# Mutating an antibody Fv against an Amycolatopsis DUF1876 protein

Target, a DUF1876 domain-containing protein from Amycolatopsis: MTQQTRNWQFDVTMDHEPRRTRAQIVLRAPEGYEFSGVGLAHRSGPARVSGYLALGRAMSDLTEELLEAAMIELEVEADRVWSS

Starting antibody Fv: VH: EVQLQQSGPELVQPGASVKISCKTSGYNYDILKYHWVKQSHGKSLEWIGGINNLNGFASYKQSFKDKATLTVDKSSSTAYMELNSLTSEDSAVYYCATDPLEYWGQGTLVTVSA VL: DILLTQSPAILSVSPGERVSFSCRASQSVSDYLHWFQQRINGSPRLLIEYASYPASGIPSRFSGSGSGTDFTLTINSVESEDIADYYCQQSKSSPLTFGSGTKLEIK

This is the structural model for those sequences.
């Protein structure tokens, strides 16, 4: 019985444009697959407020991509098992 | 200046396939995902699908799953959409766009003749 | 799929008038609602992102409001270059969907 720890990496980039903040997330799986999310927020008030909102939107976008990828992988595995 | 340059118009016979290209230049950010959108003559816009430029995974609107195939070539900053088994219902202008839908290509007219 | 219903289908106004476009979603999209302009023979142009935030380079006469299911695009003082079709689009859930559009005509 062995435990395997596989590390995933988040790279988060925040760009503060004159009127909006752009957050970008790249999530790298240990085997090299890269998932991403982008979020935008209009700059109104302190930069950290638009930063939180942009980042939150990027995280939501990434989450949907991950769930869709998981659904596709489950369908592929089901087809492989039933086709063999 | 960001540009998405699409391949030129296509006039094809029913049953044929077409492959539309979308080359991006001038973008200040890494391109993460492309979207493809259909617009039939004088009608609204219809999302076809999107493709992750980093890993090549595509998701499709259900009605396009057997019609469209999305691919990317990250090294050339080019996205592709192949449409198969064309019918007159596929005659439309097809757009590529960035994610978010901020920058759009000029559109590619596909005409399927009888 | 989230249905976006735009009304009216056609707006006909004089230059300088204030005009509003309506978009209603079949379920809440929070503020994940965006507005596009499409001139004849042109590509869609992003006007308003996240319900109320003008995109880069958009004239100040364009504004948006709303959240949840009811959204409005407003042109404060219409100009002749604003002749176009206007679409709303939601990004809350896949598949992304667009409204049927509203055509703006200038008298």
């Amino acid at each position: 019985m062995t435990q395997q720890t596989r590390n995933w990496q988040f790279d988060v980039t925040m760009d503060h444009e004159p009127r909006r903040t752009r957050a970008q997330i790249v999530l790298r799986a240990p085997e090299g697959y890269e998932f991403s999310g982008v979020g935008l927020a209009h700059r109104s008030g302190p930069a950290r407020v638009s930063g939180y909102l942009a980042l939150g939107r990027a995280m939501s976008d990434l989450t949907e991509e991950l769930l869709e990828a998981a659904m596709i992988e489950l369908e592929v595995e089901a087809d492989r098992v039933w086709s063999s | 200046e960001v540009q998405l340059q699409q391949s030129g118009p296509e006039l094809v016979q029913p049953g044929a396939s077409v492959k539309i290209s979308c080359k991006t230049s001038g973008y200040n950010y890494d391109i993460l995902k492309y979207h493809w959108v259909k617009q039939s003559h004088g009608k609204s816009l219809e999302w076809i699908g999107g493709i992750n430029n980093l890993n090549g995974f595509a998701s499709y609107k259900q009605s396009f799953k057997d019609k469209a195939t999305l691919t990317v070539d990250k090294s050339s900053s080019t996205a592709y959409m192949e449409l198969n088994s064309l019918t007159s219902e596929d005659s439309a202008v097809y757009y590529c766009a960035t994610d978010p839908l901020e920058y759009w290509g000029q559109g590619t007219l596909v005409t399927v003749s009888a | 799929d989230i249905l976006l219903t735009q009304s009216p289908a056609i707006l006909s106004v004089s230059p300088g008038e204030r005009v509003s476009f309506s978009c209603r979603a079949s379920q809440s999209v929070s503020d994940y609602l965006h507005w596009f302009q499409q001139r004849i023979n042109g590509s869609p142009r992003l006007l308003i992102e996240y319900a109320s935030y003008p995109a880069s380079g958009i004239p100040s006469r364009f504004s948006g409001s709303g959240s949840g299911t009811d959204f409005t695009l407003t042109i404060n003082s219409v100009e002749s270059e604003d002749i176009a079709d206007y679409y709303c689009q939601q990004s809350k859930s896949s598949p992304l969907t667009f409204g049927s559009g509203t055509k703006l005509e200038i008298k």

The site spanned a strand surface, including target R20, Q24, V26, E34, S36 and L40, and a helical face carrying R57 and the acidic D61, E65 and E68. Numbering runs sequentially along each chain. Every structure and outcome here was computed, and none was measured in an assay. Each design was made from, and compared with, the best so far, called the template.

## Heavy-chain Y29Q and A58M

The first design changed heavy-chain Y to Q at position 29 and A to M at position 58. Y29 had packed against target D15 and R22 and hydrogen-bonded to E17, while A58 grazed I72. Under these mutations, predicted affinity moved downward. No reliable pose emerged, so either the lost ring or the bulkier methionine could have been responsible.

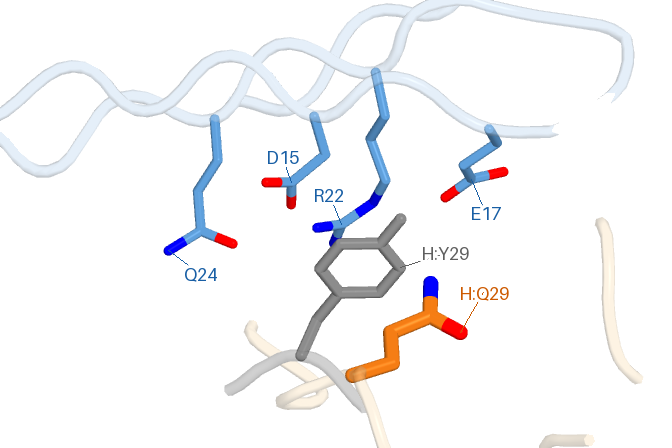
Heavy-chain Y29Q near target D15, E17, R22 and Q24, with the old side chain gray, the new one orange and target residues blue. Only one of the repeated predictions is pictured each time, with dashes for its possible hydrogen bonds; the discussion ignores those that don't recur across predictions.

## Heavy-chain D30S and E102I

Heavy-chain D to S at position 30 came with E to I at position 102. D30 had brushed target Q24, and E102 had formed a salt bridge with R20. The pair was about affinity-neutral in the prediction, and the template stayed. S30 lightly touched target R22 and Q24, and I102 packed on L40, perhaps compensating for the lost bridge.

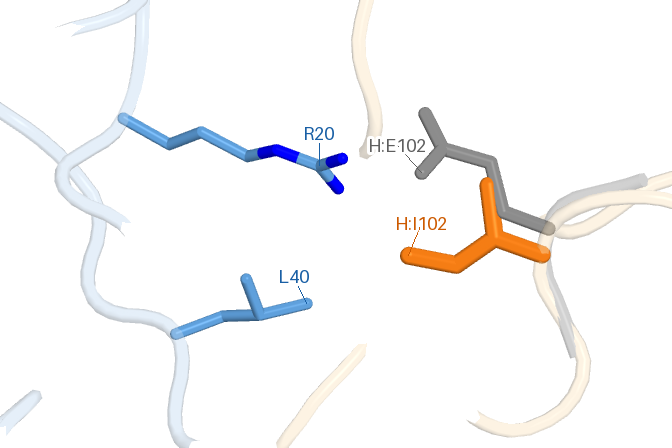
Heavy-chain E102I with target R20 and L40.

## Heavy-chain K33R and F57L

Next came heavy-chain K to R at position 33 and F to L at position 57. K33 had paired with target E65, and F57 had rested on A69. Binding rose, per the model, and this became the template.

R33 bridged target D61 as well as E65 and hydrogen-bonded to the S36 backbone, while L57 reached both A69 and I72. Arginine's broad guanidinium group can engage several acceptors at once, and leucine plausibly fitted the helix surface better than a flat ring. Neither mutation was tested alone.

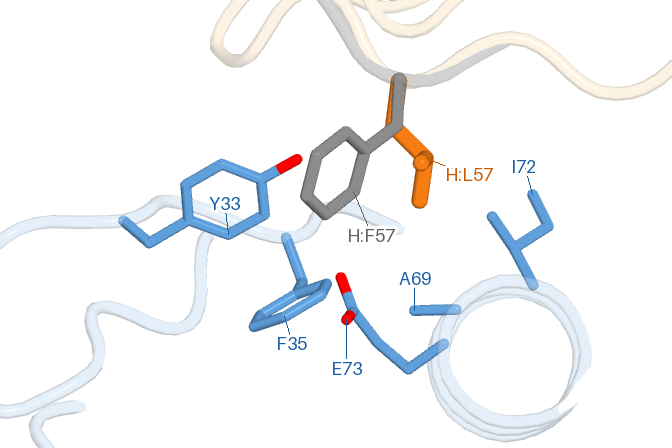
Heavy-chain F57L among target Y33, F35, A69, I72 and E73.

## Heavy-chain L54Q and light-chain E49M

This design combined heavy-chain L to Q at position 54 with light-chain E to M at position 49. L54 had packed on target V26 and E34, and the framework residue E49 had bridged to R20. The variant showed reduced predicted binding. Q54 only skimmed target E34, and M49 lay against L40. Losing the nonpolar packing, the charge pair or both probably explained the drop.

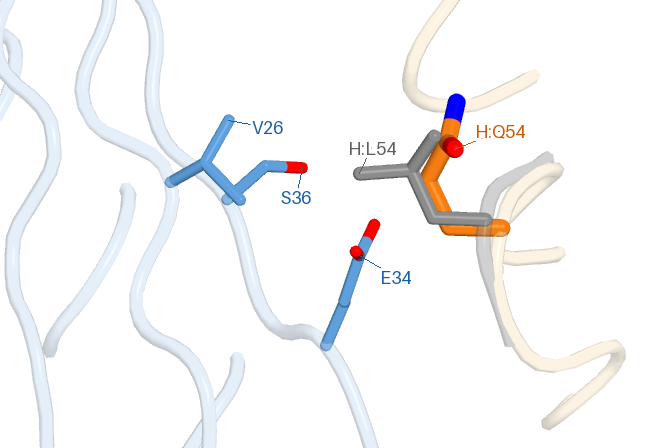
Heavy-chain L54Q with target V26, E34 and S36.

## Heavy-chain L32S and light-chain D31W

Heavy-chain L to S at position 32 accompanied light-chain D to W at position 31. L32 had lain across target Q24, S36 and V38, and D31 had paired with R57. Computed affinity moved sharply downward, and the complex could not be placed with confidence. Tryptophan removed a complementary charge and added bulk, but its effect could not be separated from the serine's.

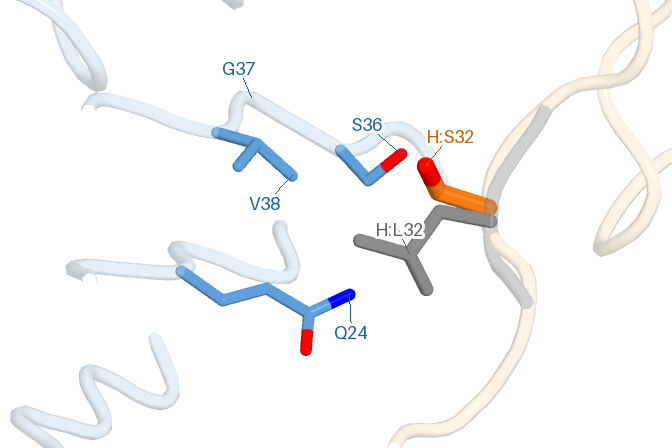
Heavy-chain L32S beside target Q24, S36, G37 and V38.

## Heavy-chain Y29F and L57V

The heavy chain took Y to F at position 29 and L to V at position 57. Y29 had contacted target D15, E17 and R22, and L57 had covered A69 and I72. Together these were predicted to be affinity-reducing, and the pose was uncertain. Phenylalanine lacks the hydroxyl for hydrogen bonding and valine has less reach than leucine; either might have mattered.

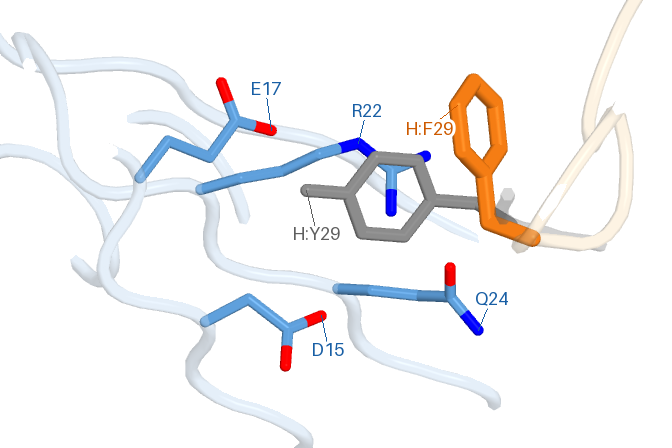
Heavy-chain Y29F, laid onto the template's pose, with target D15, E17, R22 and Q24.

## Heavy-chain S59D and D99L

Heavy-chain S to D at position 59 was tried with D to L at position 99. S59 had packed on target E68, and D99 had sat near the like-charged D61. Modelled binding dropped steeply, leaving no trustworthy pose. An aspartate beside target E68 may have been repelled, or D99 may have been supporting its own loop.

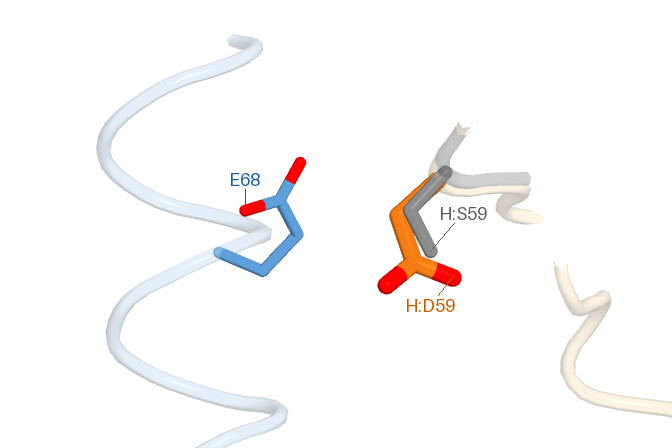
Heavy-chain S59D next to target E68.

## Light-chain S94T

Light-chain S to T at position 94 was made alone. The S94 backbone had hydrogen-bonded to target E64 at the start, but made no lasting contact in the template. The variant showed essentially unchanged predicted binding and was not kept. T94 also stayed clear of the target, consistent with a peripheral position.

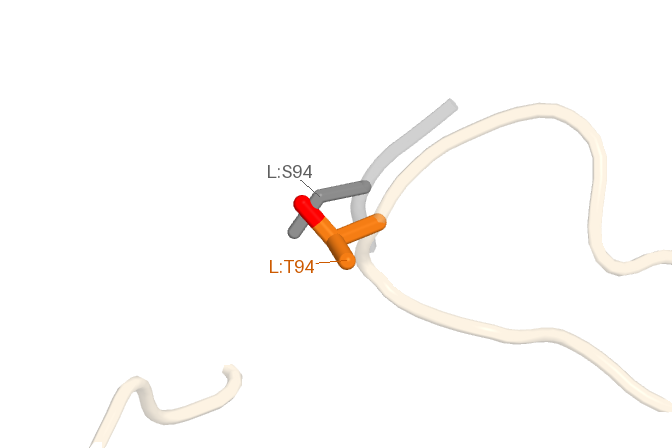
Light-chain S94T, with no target residue near enough to draw.

## Heavy-chain L32G and light-chain A55L

Heavy-chain L to G at position 32 was paired with light-chain A to L at position 55. L32 had packed on target Q24, S36 and V38, whereas A55 had no stable contact. Predicted affinity moved upward, and both mutations entered the template.

Neither new residue held on to the target. Instead, heavy-chain N52 gained a hydrogen bond to target S36, N55 gained one to E65, and L57 packed on E65. Glycine may have let the neighboring loop settle closer, though the light-chain leucine could also have contributed. Since L32 proved dispensable here, light-chain D31W became the likelier cause of the earlier drop with L32S.

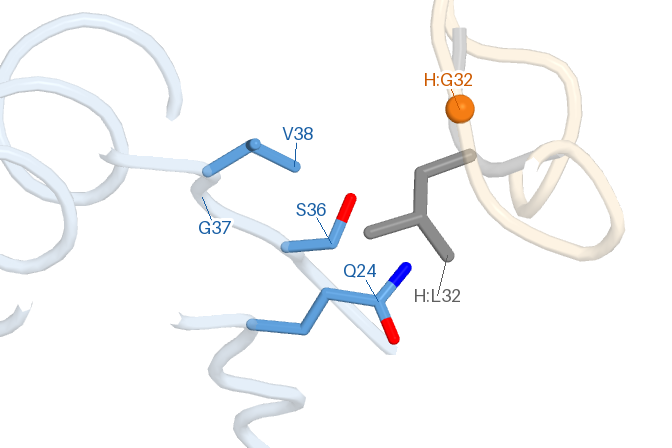
Heavy-chain L32G beside target Q24, S36, G37 and V38.

## Heavy-chain L57M and light-chain Y53S

This design carried heavy-chain L to M at position 57 and light-chain Y to S at position 53. L57 had touched target E65, A69 and I72, and Y53 had packed on H42 and S44. The combination was affinity-reducing in the model. M57 no longer touched E65, and S53 retained only H42. The hydrogen bonds from heavy-chain N52 to target S36, heavy-chain N55 to E65 and light-chain E49 to H42 also disappeared, suggesting a looser fit around both mutations.

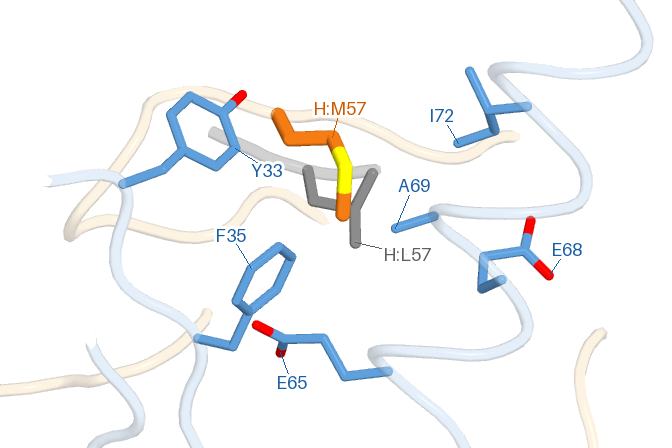
Heavy-chain L57M among target Y33, F35, E65, E68, A69 and I72.

## Heavy-chain N52G

Heavy-chain N to G at position 52 removed an amide that had hydrogen-bonded to target S36 and E65. Binding fell, per the model. G52 made no persistent contact, and heavy-chain L57 slipped off E65. The asparagine had apparently helped tie the target's strand and helix to one binder loop.

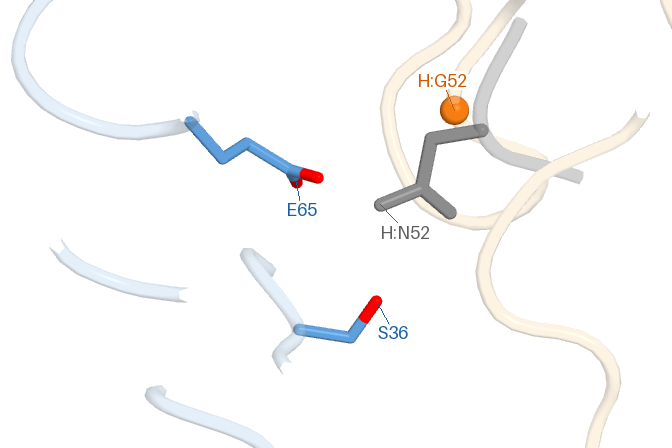
Heavy-chain N52G with target S36 and E65.

## Heavy-chain N28S

Heavy-chain N to S at position 28 altered a residue with no steady hold on the target. The variant showed reduced computed binding. S28 had no hold either; heavy-chain Y29 regained packing on target D15, and L57 lost it on E65. These contacts did not clearly explain the result.

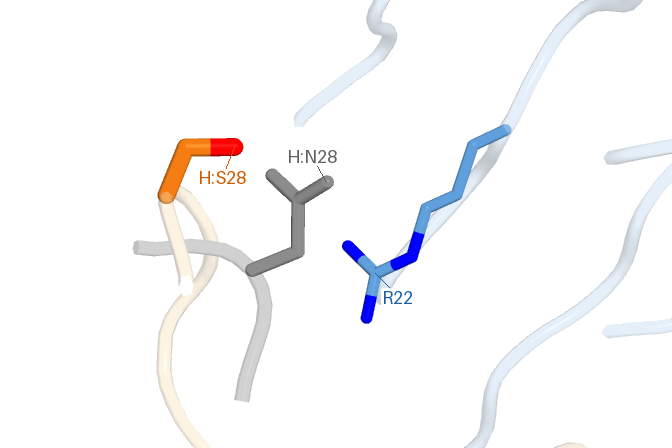
Heavy-chain N28S near target R22.

## Heavy-chain R33G

Heavy-chain R to G at position 33 replaced the side chain linking target D61, E65 and the S36 backbone. Predicted affinity moved far downward, with no dependable pose. As a lone mutation, this argued strongly for a positive charge facing the acidic helix, although glycine may also have loosened the loop.

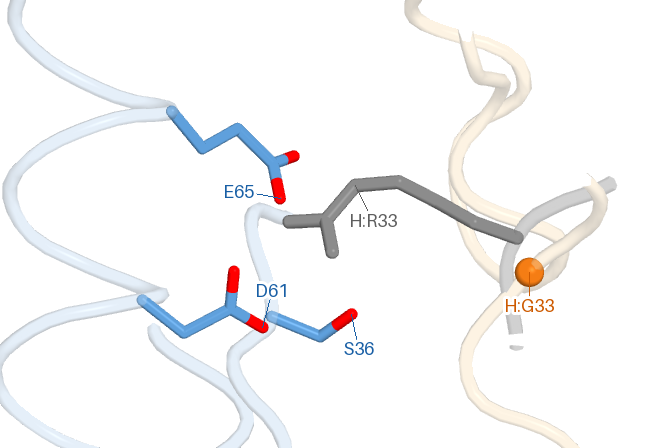
Heavy-chain R33G with target S36, D61 and E65.

## Heavy-chain N55T

Heavy-chain N to T at position 55 changed a residue hydrogen-bonded to the target E34 backbone and to E65. It was a strongly affinity-reducing change in the prediction. T55 merely packed on E34, and heavy-chain L54 lost its own contact there. A short, beta-branched side chain probably could not reproduce the amide's geometry.

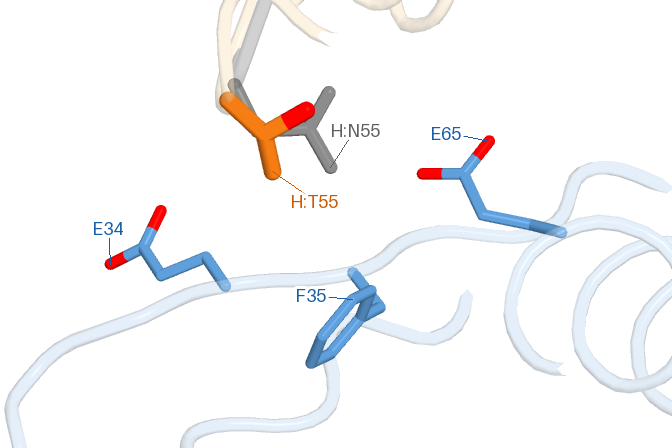
Heavy-chain N55T with target E34, F35 and E65.

## Heavy-chain N55V and E102K

Heavy-chain N to V at position 55 was tried with E to K at position 102. N55 had bonded to target E34 and E65, and E102 had paired with R20. Modelled binding dropped heavily, and the pose was unresolved. Valine is branched like threonine, with no side-chain hydrogen bonding, and could have sufficed to explain this. Lysine facing target R20 may have added repulsion.

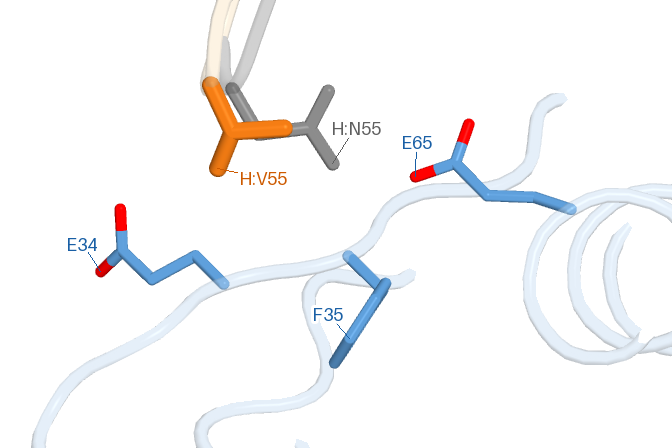
Heavy-chain N55V, laid onto the template's pose, with target E34, F35 and E65.

## Heavy-chain P100N

Heavy-chain P to N at position 100 changed a CDR-H3 residue that had packed on target L40. The variant showed improved predicted binding and became the template. N100 still packed on L40, but heavy-chain D99 no longer sat close to target D61. Releasing the proline's backbone constraint may have let those like charges separate.

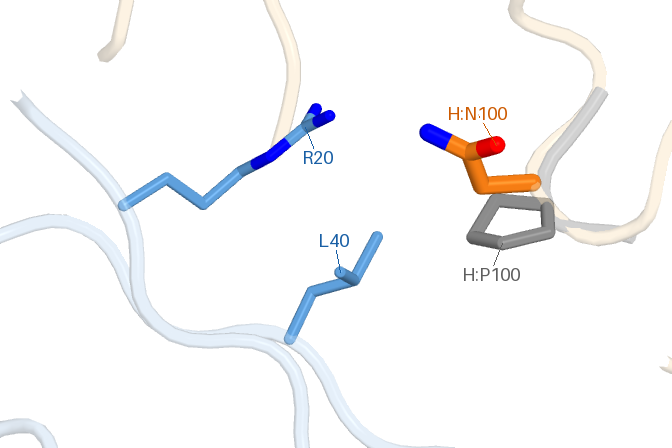
Heavy-chain P100N with target R20 and L40.

## What the target wants

The best design carried heavy-chain L32G, K33R, F57L and P100N with light-chain A55L. It was predicted to bind far better than the start, with a confidently modelled interface.

Final sequence: VH: EVQLQQSGPELVQPGASVKISCKTSGYNYDIGRYHWVKQSHGKSLEWIGGINNLNGLASYKQSFKDKATLTVDKSSSTAYMELNSLTSEDSAVYYCATDNLEYWGQGTLVTVSA VL: DILLTQSPAILSVSPGERVSFSCRASQSVSDYLHWFQQRINGSPRLLIEYASYPLSGIPSRFSGSGSGTDFTLTINSVESEDIADYYCQQSKSSPLTFGSGTKLEIK

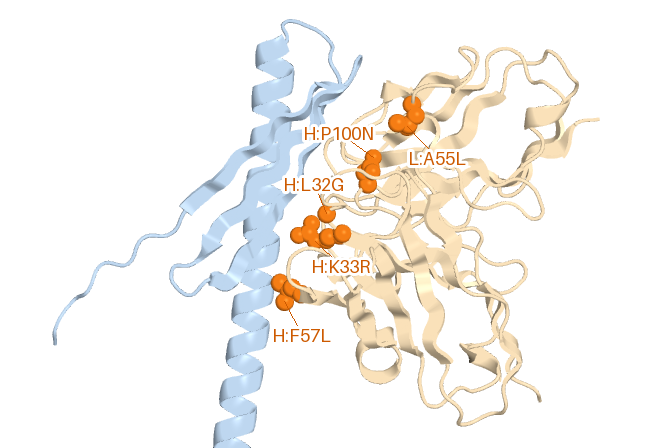
The final complex, with the target pale blue, the binder pale orange and side chains differing from the start as orange spheres.

The predictions favored arginine at heavy-chain 33, facing target D61 and E65, and asparagines at heavy-chain 52 and 55, bonding to S36, E65 and the E34 backbone. Single mutations supported these positions most directly. They also favored asparagine over proline at heavy-chain 100, and keeping N28 for reasons that remained unclear.

On the weaker evidence of paired mutations, they favored leucines at heavy-chain 54 and 57 against target V26 and A69, tyrosines at heavy-chain 29 and light-chain 53, and glycine at heavy-chain 32 together with leucine at light-chain 55. Acidic light-chain D31 and E49 complemented target R57 and R20, while heavy-chain E102 appeared more negotiable.

The predictions disfavored glycine at heavy-chain 33 or 52 and beta-branched residues at heavy-chain 55. More tentatively, they argued against bulk at light-chain 31 and against placing like charges near target R20, D61 or E68.